Biochemist: One tyrosine on a target helix meets all three binding loops of this nanobody, or very nearly the whole region that carries them. The target is a transposase IS200-like domain-containing protein from Planctomycetota.

Target sequence: MNDEPLAYFITFTVYGTFLQGDARWWRSRNEGSRPPQPFLEQWHRDRLNHDVVLLDDEQRSVVEAEIQRLCEFRGWELWKANPRSNHVHVVVTATGYNGAKVRDQIKANCTRVIRERWPSFIDRPVWTAGGDWQCVNTEEELEQLIQYAGEAQDRKDRDVG

Starting nanobody: QVQLQESGGGLVQPGGSLRLSCAASGTDVSSSFIGWYRQAPGKERELVASITSGGFLDYAESVEGRFTISRDNVKNTLYLQMNSLKPEDTAMYYCRDILTGSWGQGTQVTVSS

The two are predicted to dock like this:
Amino acid sequence: MNDEPLAYFITFTVYGTFLQGDARWWRSRNEGSRPPQPFLEQWHRDRLNHDVVLLDDEQRSVVEAEIQRLCEFRGWELWKANPRSNHVHVVVTATGYNGAKVRDQIKANCTRVIRERWPSFIDRPVWTAGGDWQCVNTEEELEQLIQYAGEAQDRKDRDVG
Amino acid sequence: QVQLQESGGGLVQPGGSLRLSCAASGTDVSSSFIGWYRQAPGKERELVASITSGGFLDYAESVEGRFTISRDNVKNTLYLQMNSLKPEDTAMYYCRDILTGSWGQGTQVTVSS
């Protein structure tokens, strides 16, 4: 049975940047029904093993170019890749691959090119472990998501034009 | 069929706070890609905050540190806590299921002395 999604929407974050939750408490996907504890800046910093290093403009360009290269190499259709300083969105059609594998291959190849160009990353993580992926099953959903990824992510430094 | 109903808007002084709610049906807020947009008079609708299906939070730079998006699985409701409100935050606020493109009707927030 070839029940393939039309595309994947993938999100992964720079190491040390976290999902932010309710103002009363910091919340992760794993908190479930547990009452959240008040988020403390001290708690957050105490759990990191390495400094947070955000992507600069050149690193964002290198990441975007590598995603494009990987997709061409794999025969994947890249609809949008939008690396920001603290996270990356990718919309991609990857027939024959599941979403977690696509996310992991993108992350691994981006790590490689970052470490090749900036050796200070060799002994530290570039990305938060894991990341998000979800299936895109209709052309209407794909159109909405391409628009979201482009507009929401481009209005910061890339709206000059 | 996704249906979204916003509430909680109103008139507030600069520096004040409001909490917006978006009651959802036809989708499960706990696993949806859903967020808040706003449209000020004469401007285009812009993203304010969103949660992906996997729980990643994204905020517009103009609101980061002041606004907090959250959700309540039991009530199937999305929230936007807005603190330190400024006149520039005056807009119609909309809830959106981003993957389906469904919009709520909007709730007005006015920040004025």

Structural biologist: That is the target's Tyr148, numbering sequentially along each chain. The binder's Phe33, Leu47 and Ile98 rest against it, while Ser50 and Asp58 hydrogen-bond to it. All structures here are computed, as is every verdict on whether a swap helps, hurts or leaves binding alone.

Biochemist: Each round modifies the best design so far, the parent sequence. What do F33Y, S53G, L57R and Y59E do?

Structural biologist: They are predicted to impair binding severely. In the parent, CDR1's Phe33 lies against the target's Phe9, Leu145 and Tyr148, Ser53 hydrogen-bonds to target Gln134, and Leu57 and Tyr59 touch target Gln20. The variant has no reliable placement, so the culprit is unclear.

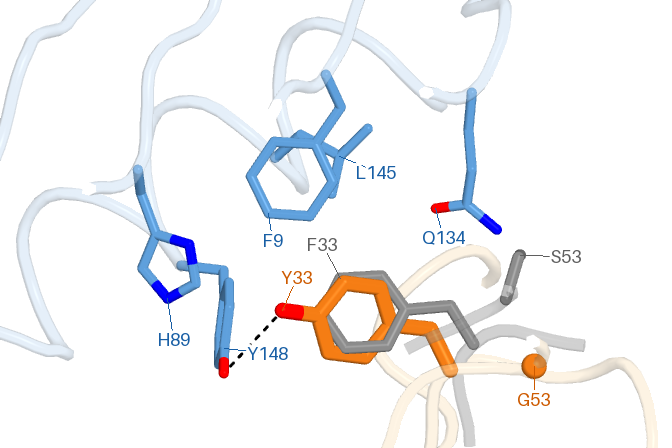
F33Y and S53G near target Phe9, Gln134, Leu145 and Tyr148, with old side chains gray, new ones orange and target residues blue. Each close-up shows one of several predicted models, with close polar atoms joined by dashes; only those that persist from model to model count as bonds in the text.

Biochemist: And D58N in CDR2, with I98S in CDR3?

Structural biologist: This variant is predicted to bind much worse, and its position is uncertain. Asp58 hydrogen-bonds to the target's Tyr148 and Gln153; asparagine removes its charge, while serine removes Ile98's hydrophobic bulk. Either might weaken the hold on Tyr148.

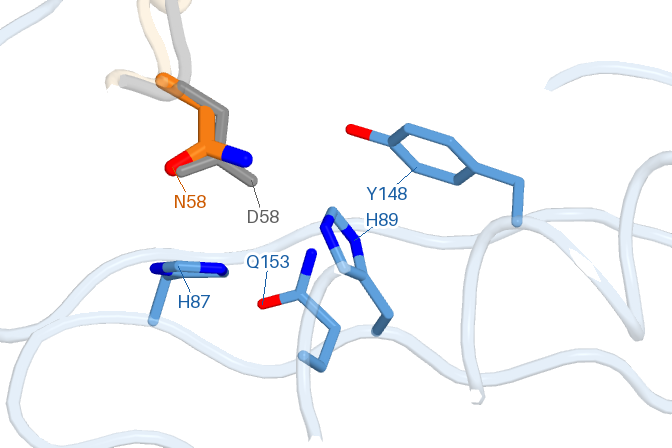
D58N overlaid on the parent's pose, near target His87, His89, Tyr148 and Gln153.

Biochemist: What about S50W, F56P, L99E and G101D?

Structural biologist: The modelled interface deteriorates sharply, leaving no trustworthy pose. Tryptophan may crowd Ser50's spot beside Tyr148, and proline removes the ring covering the target's Thr11, Thr13, His87 and His89. Leu99 touches target Glu141, which could repel a glutamate. Gly101 only grazes target Gln144.

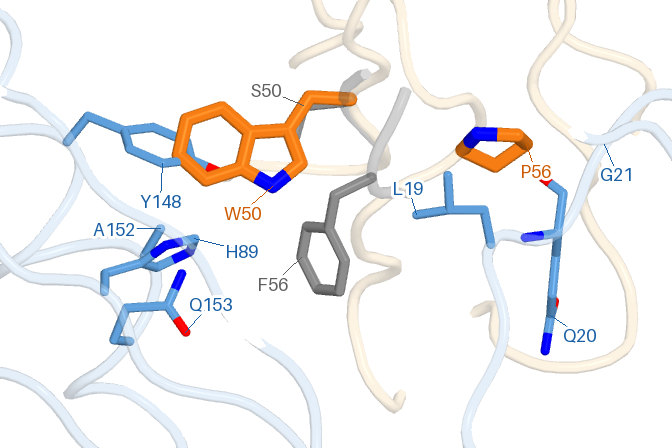
F56P and S50W overlaid on the parent's pose, near target Gln20, His89 and Tyr148.

Biochemist: How do F33R, G54P, D58N and R96Y fare?

Structural biologist: Far worse binding is predicted, with no dependable docking. Arginine brings charge to Phe33's hydrophobic patch, proline restricts CDR2, and the side chains hydrogen-bonding from positions 58 and 96 both change, the latter beside target Gln144. Their effects cannot be separated.

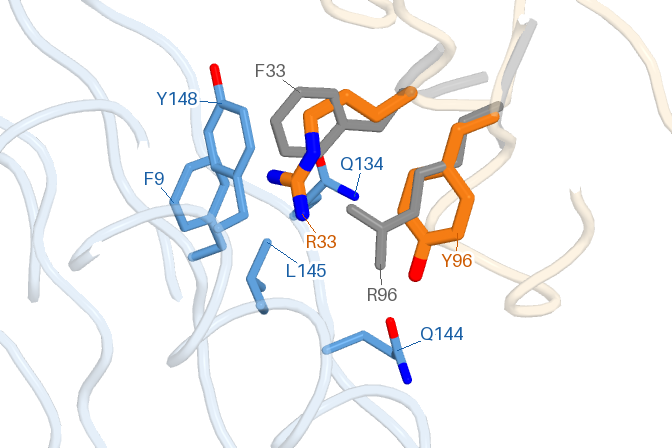
F33R and R96Y overlaid on the parent's pose, near target Phe9, Gln144 and Tyr148.

Biochemist: Next come Y59D and L99K.

Structural biologist: The pair is predicted to improve binding and becomes the parent sequence. The binder shifts, and position 59 trades contact with target Gln20 for a salt bridge to target Arg158. Leu99 touched the target's Glu141 and Leu145; Lys99 keeps Glu141 and hydrogen-bonds to Gln134 and the Cys135 backbone. Both new charges plausibly suit their surroundings.

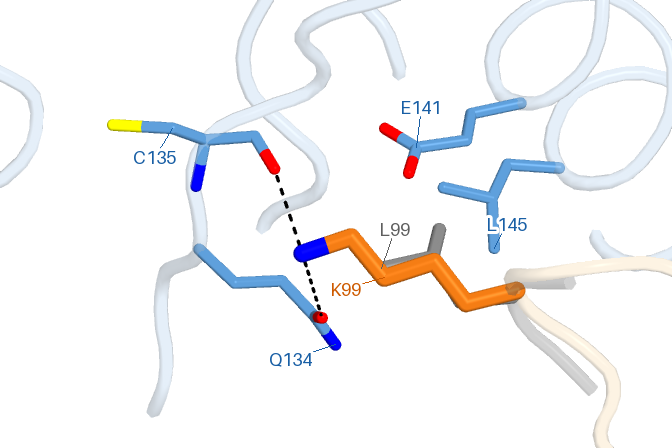
L99K with target Gln134, Cys135, Glu141 and Leu145.

Biochemist: On that parent, what follows from F33L, G54N, F56S and D59Q?

Structural biologist: The modelled interface deteriorates greatly, and the binder cannot be placed with confidence. Two contacting aromatic rings go, along with the charge that pairs with Arg158. Gly54 hardly touches the target, though replacing it could constrain the loop.

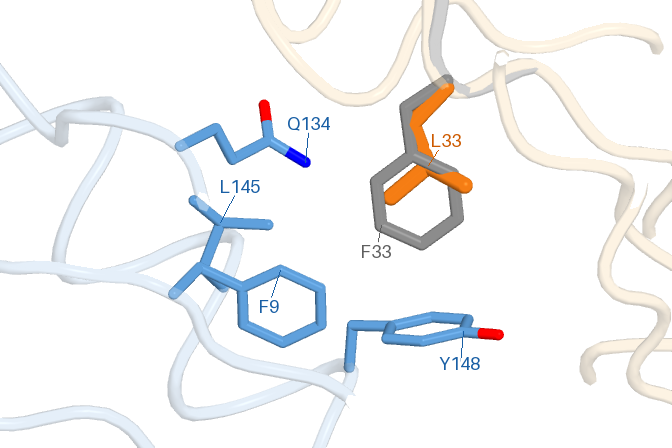
F33L overlaid on the parent's pose, near target Phe9, Gln134, Leu145 and Tyr148.

Biochemist: And F56L with G101L?

Structural biologist: They are predicted to bind worse, without a settled pose. Leucine may cover Thr11, Thr13 and His87 less well than Phe56's flat ring, but added bulk at 101, near Gln144, could also contribute.

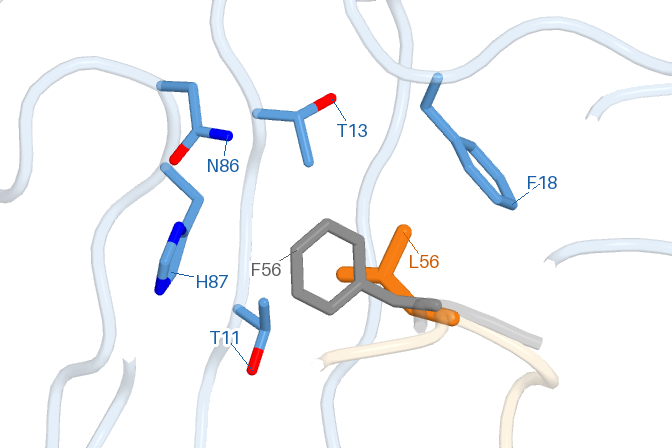
F56L with target Thr11, Thr13, Phe18, Asn86 and His87.

Biochemist: What happens with F33V and D58S?

Structural biologist: Predicted binding falls steeply, and no convincing arrangement emerges. Both side chains shrink, so Val33 may underfill the hydrophobic patch, and Ser58 may fall short of Tyr148 and target Ala152, which Asp58 reaches.

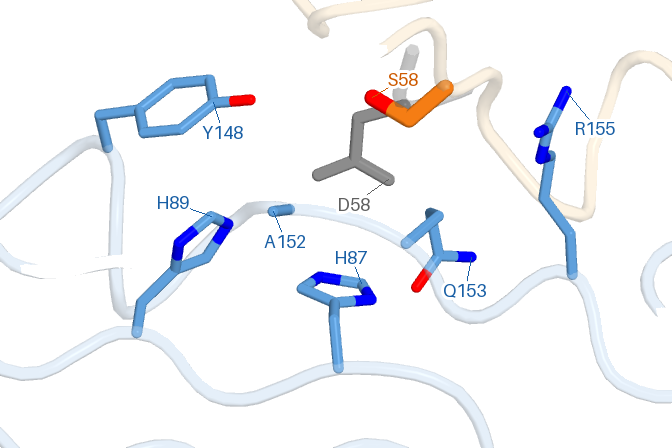
D58S overlaid on the parent's pose, near target His87, His89, Tyr148 and Ala152.

Biochemist: D58N again, this time with I98W?

Structural biologist: Together they are predicted to impair binding badly. Both positions contact Tyr148 in the parent, and tryptophan may be too large for Ile98's place. The pose is unresolved, and asparagine never appears alone, so its share is unknown.

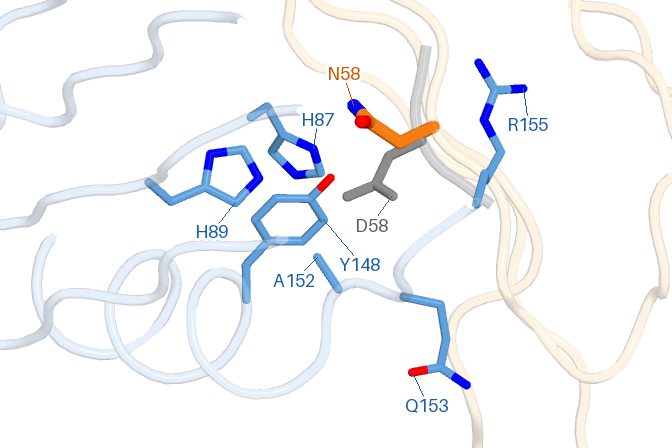
D58N overlaid on the parent's pose, near target His87, His89, Tyr148 and Ala152.

Biochemist: How about I51Q and D58E, both in CDR2?

Structural biologist: The modelled interface improves, and both swaps carry forward. Glu58 keeps aspartate's contacts with Tyr148 and Ala152, adding hydrogen bonds to the target's His87, His89 and Gln153 backbone. Its extra methylene probably supplies the reach. Lys99 also gains contact with Leu145. Position 51 has no lasting target contact either way, though an indirect effect remains possible.

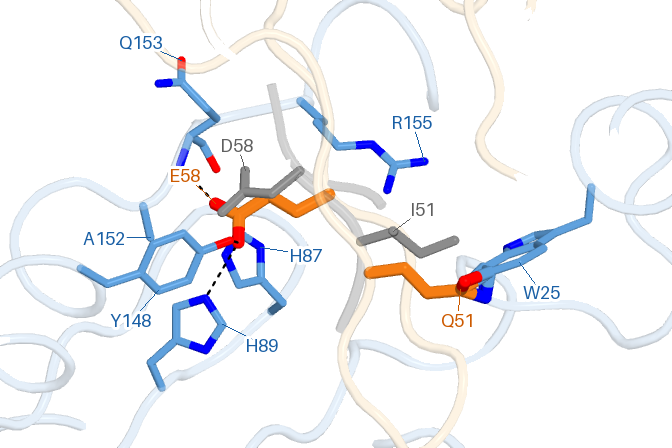
D58E and I51Q with target His87, His89, Tyr148, Ala152 and Gln153.

Biochemist: Then F33E, S50G, G55T and R96K?

Structural biologist: That combination is predicted to bind far worse, with no credible pose. Glutamate puts charge against a hydrophobic surface, and glycine removes Ser50's hydroxyl beside Tyr148. The roles of Gly55, which brushes target Phe18, and of the conservative swap at 96 cannot be distinguished.

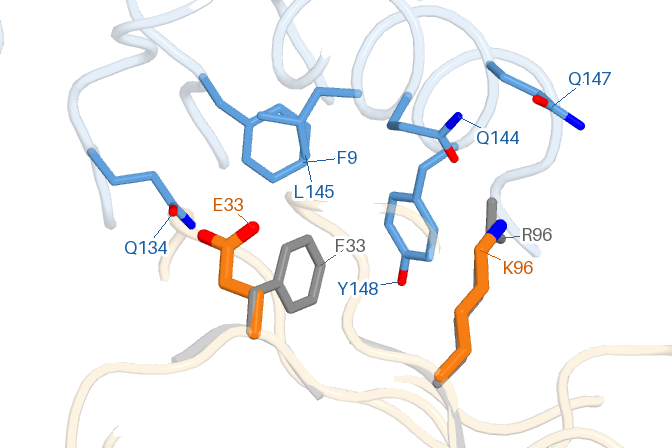
F33E and R96K overlaid on the parent's pose, near target Phe9, Gln144 and Tyr148.

Biochemist: What do F56W and E58I give?

Structural biologist: A large deterioration of the modelled interface. The binder moves, and neither new residue keeps a consistent target contact. Isoleucine cannot make Glu58's side-chain hydrogen bonds, and tryptophan may fit Phe56's site poorly.

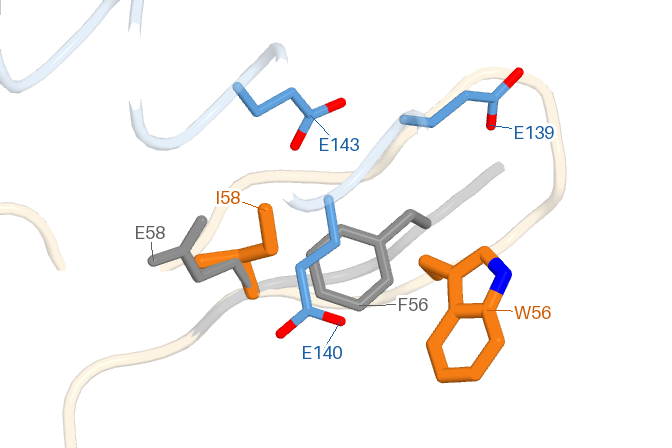
F56W and E58I, with the old binder overlaid on the new pose, and target Glu139, Glu140 and Glu143.

Biochemist: And the CDR2 swaps L57K and D59N?

Structural biologist: They are predicted to impair binding heavily. In the parent, Leu57 rests on target Trp25 and its backbone hydrogen-bonds to target Arg155, while Asp59 pairs with Arg155 and Arg158. In the shifted pose, Lys57 has no stable partner and Asn59 merely skims Gln153. Adding positive charge near those arginines may be unfavorable.

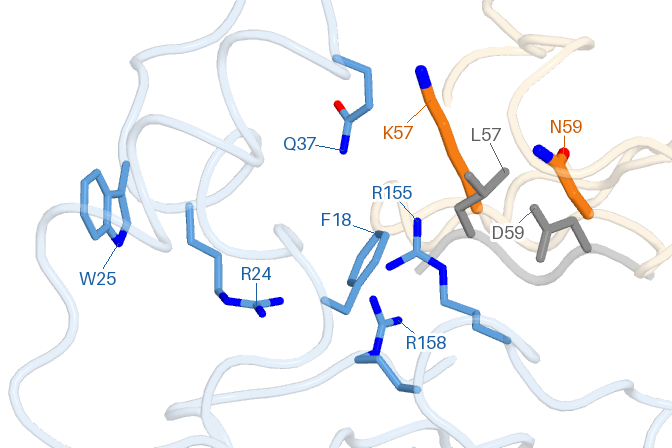
D59N and L57K with target Trp25, Arg155 and Arg158.

Biochemist: What about F33L with L57Q?

Structural biologist: The variant is predicted to bind worse. Leu33 keeps Phe9 and Tyr148 but loses Leu145, and Gln57 exchanges Trp25 and Arg155 for target Arg24. As the binder shifts, its Thr52 meets Thr11 and its Ser53 bonds to Gln134, but Leu47 leaves Tyr148. The lost hydrophobic contacts may outweigh those gains.

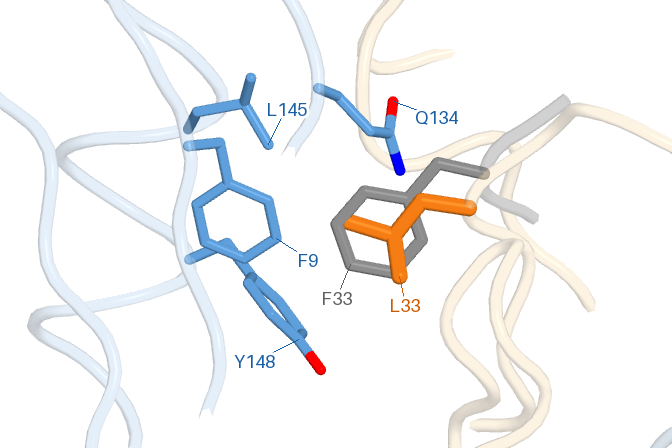
F33L with target Phe9, Gln134, Leu145 and Tyr148.

Biochemist: How do S31R, F33I, D59Y and R96K turn out?

Structural biologist: This set is predicted to bind better and becomes the parent sequence. Ile33 keeps Phe9 and Tyr148, trading Leu145 for Gln134, and Lys96 preserves the hydrogen bond to Gln144. Arg31 only grazes target Glu31. The restored Tyr59 gives up both salt bridges, and Glu58 loses its bond to Tyr148. However, the pose shifts: framework residues Tyr37 and Glu64 meet the target's Glu151 and Arg155, and Ser53 bonds to Gln134. That broader fit may explain the gain, which no single swap can claim.

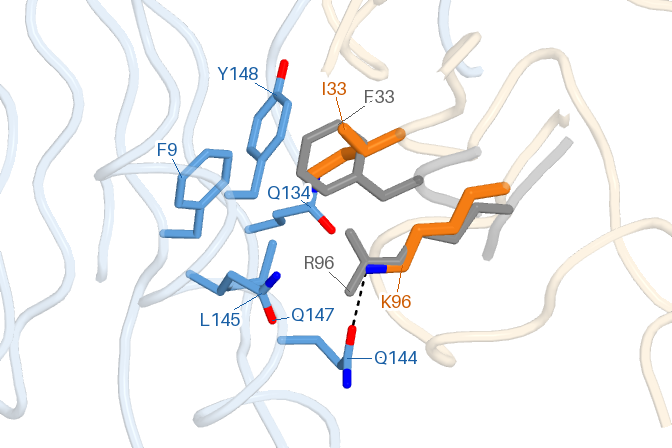
F33I and R96K with target Phe9, Gln134, Gln144 and Tyr148.

Biochemist: And S50L with T52S?

Structural biologist: The modelled interface deteriorates markedly. Leu50 still touches Tyr148 but lacks serine's hydrogen bond, and position 52, already a light contact, now brushes only target Asp132. The binder shifts, separating Ile33 from Tyr148 and Tyr37 from Glu151, perhaps because leucine is too bulky.

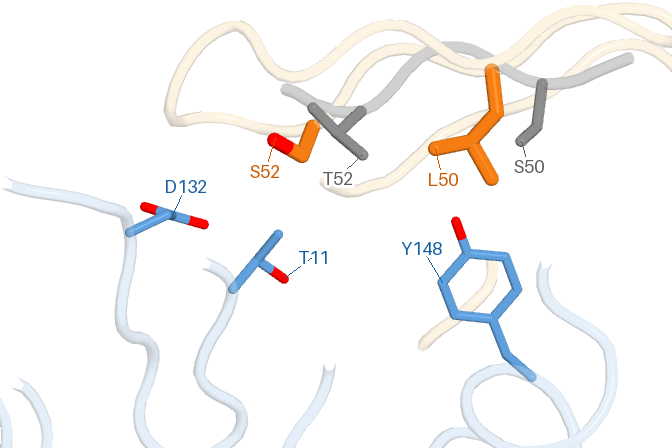
S50L and T52S with target Thr11, Asp132 and Tyr148.

Biochemist: Which design is best overall?

Structural biologist: The one carrying S31R, F33I, I51Q, D58E, R96K and L99K. It is predicted to bind far better than the start, with moderate confidence in its interface.

Final nanobody: QVQLQESGGGLVQPGGSLRLSCAASGTDVSRSIIGWYRQAPGKERELVASQTSGGFLEYAESVEGRFTISRDNVKNTLYLQMNSLKPEDTAMYYCKDIKTGSWGQGTQVTVSS

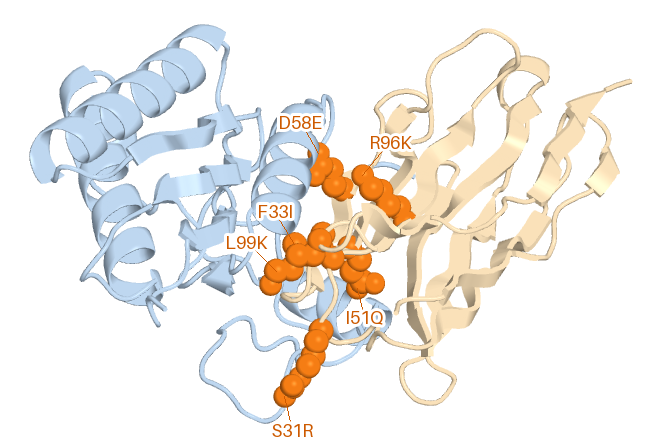
The whole final complex, with the target pale blue, the binder pale orange and side chains differing from the start as orange spheres.

Biochemist: So what does this target want from a binder?

Structural biologist: The predictions favor surrounding the target's Tyr148 with hydrophobic residues at binder positions 33, 47 and 98, plus a small hydrogen-bonding serine at 50. They favor Phe56 over the target's Thr11, Thr13 and His87, and a long acidic Glu58 reaching His89. Around these, binder Ser53 bonds to target Asp132 and Gln134, a basic residue at 96 to Gln144, and Lys99 to Gln134 and Cys135. From the framework, Tyr37 engages Glu151, Glu64 pairs with Arg155, and Glu61's backbone bonds to Gln153. An acid at 59 appears dispensable.

Since swaps always come in groups, the cautions are inferences: the predictions argue against charge at 33, replacing Ser50, Phe56, Leu57 or Ile98, and losing the acid at 58.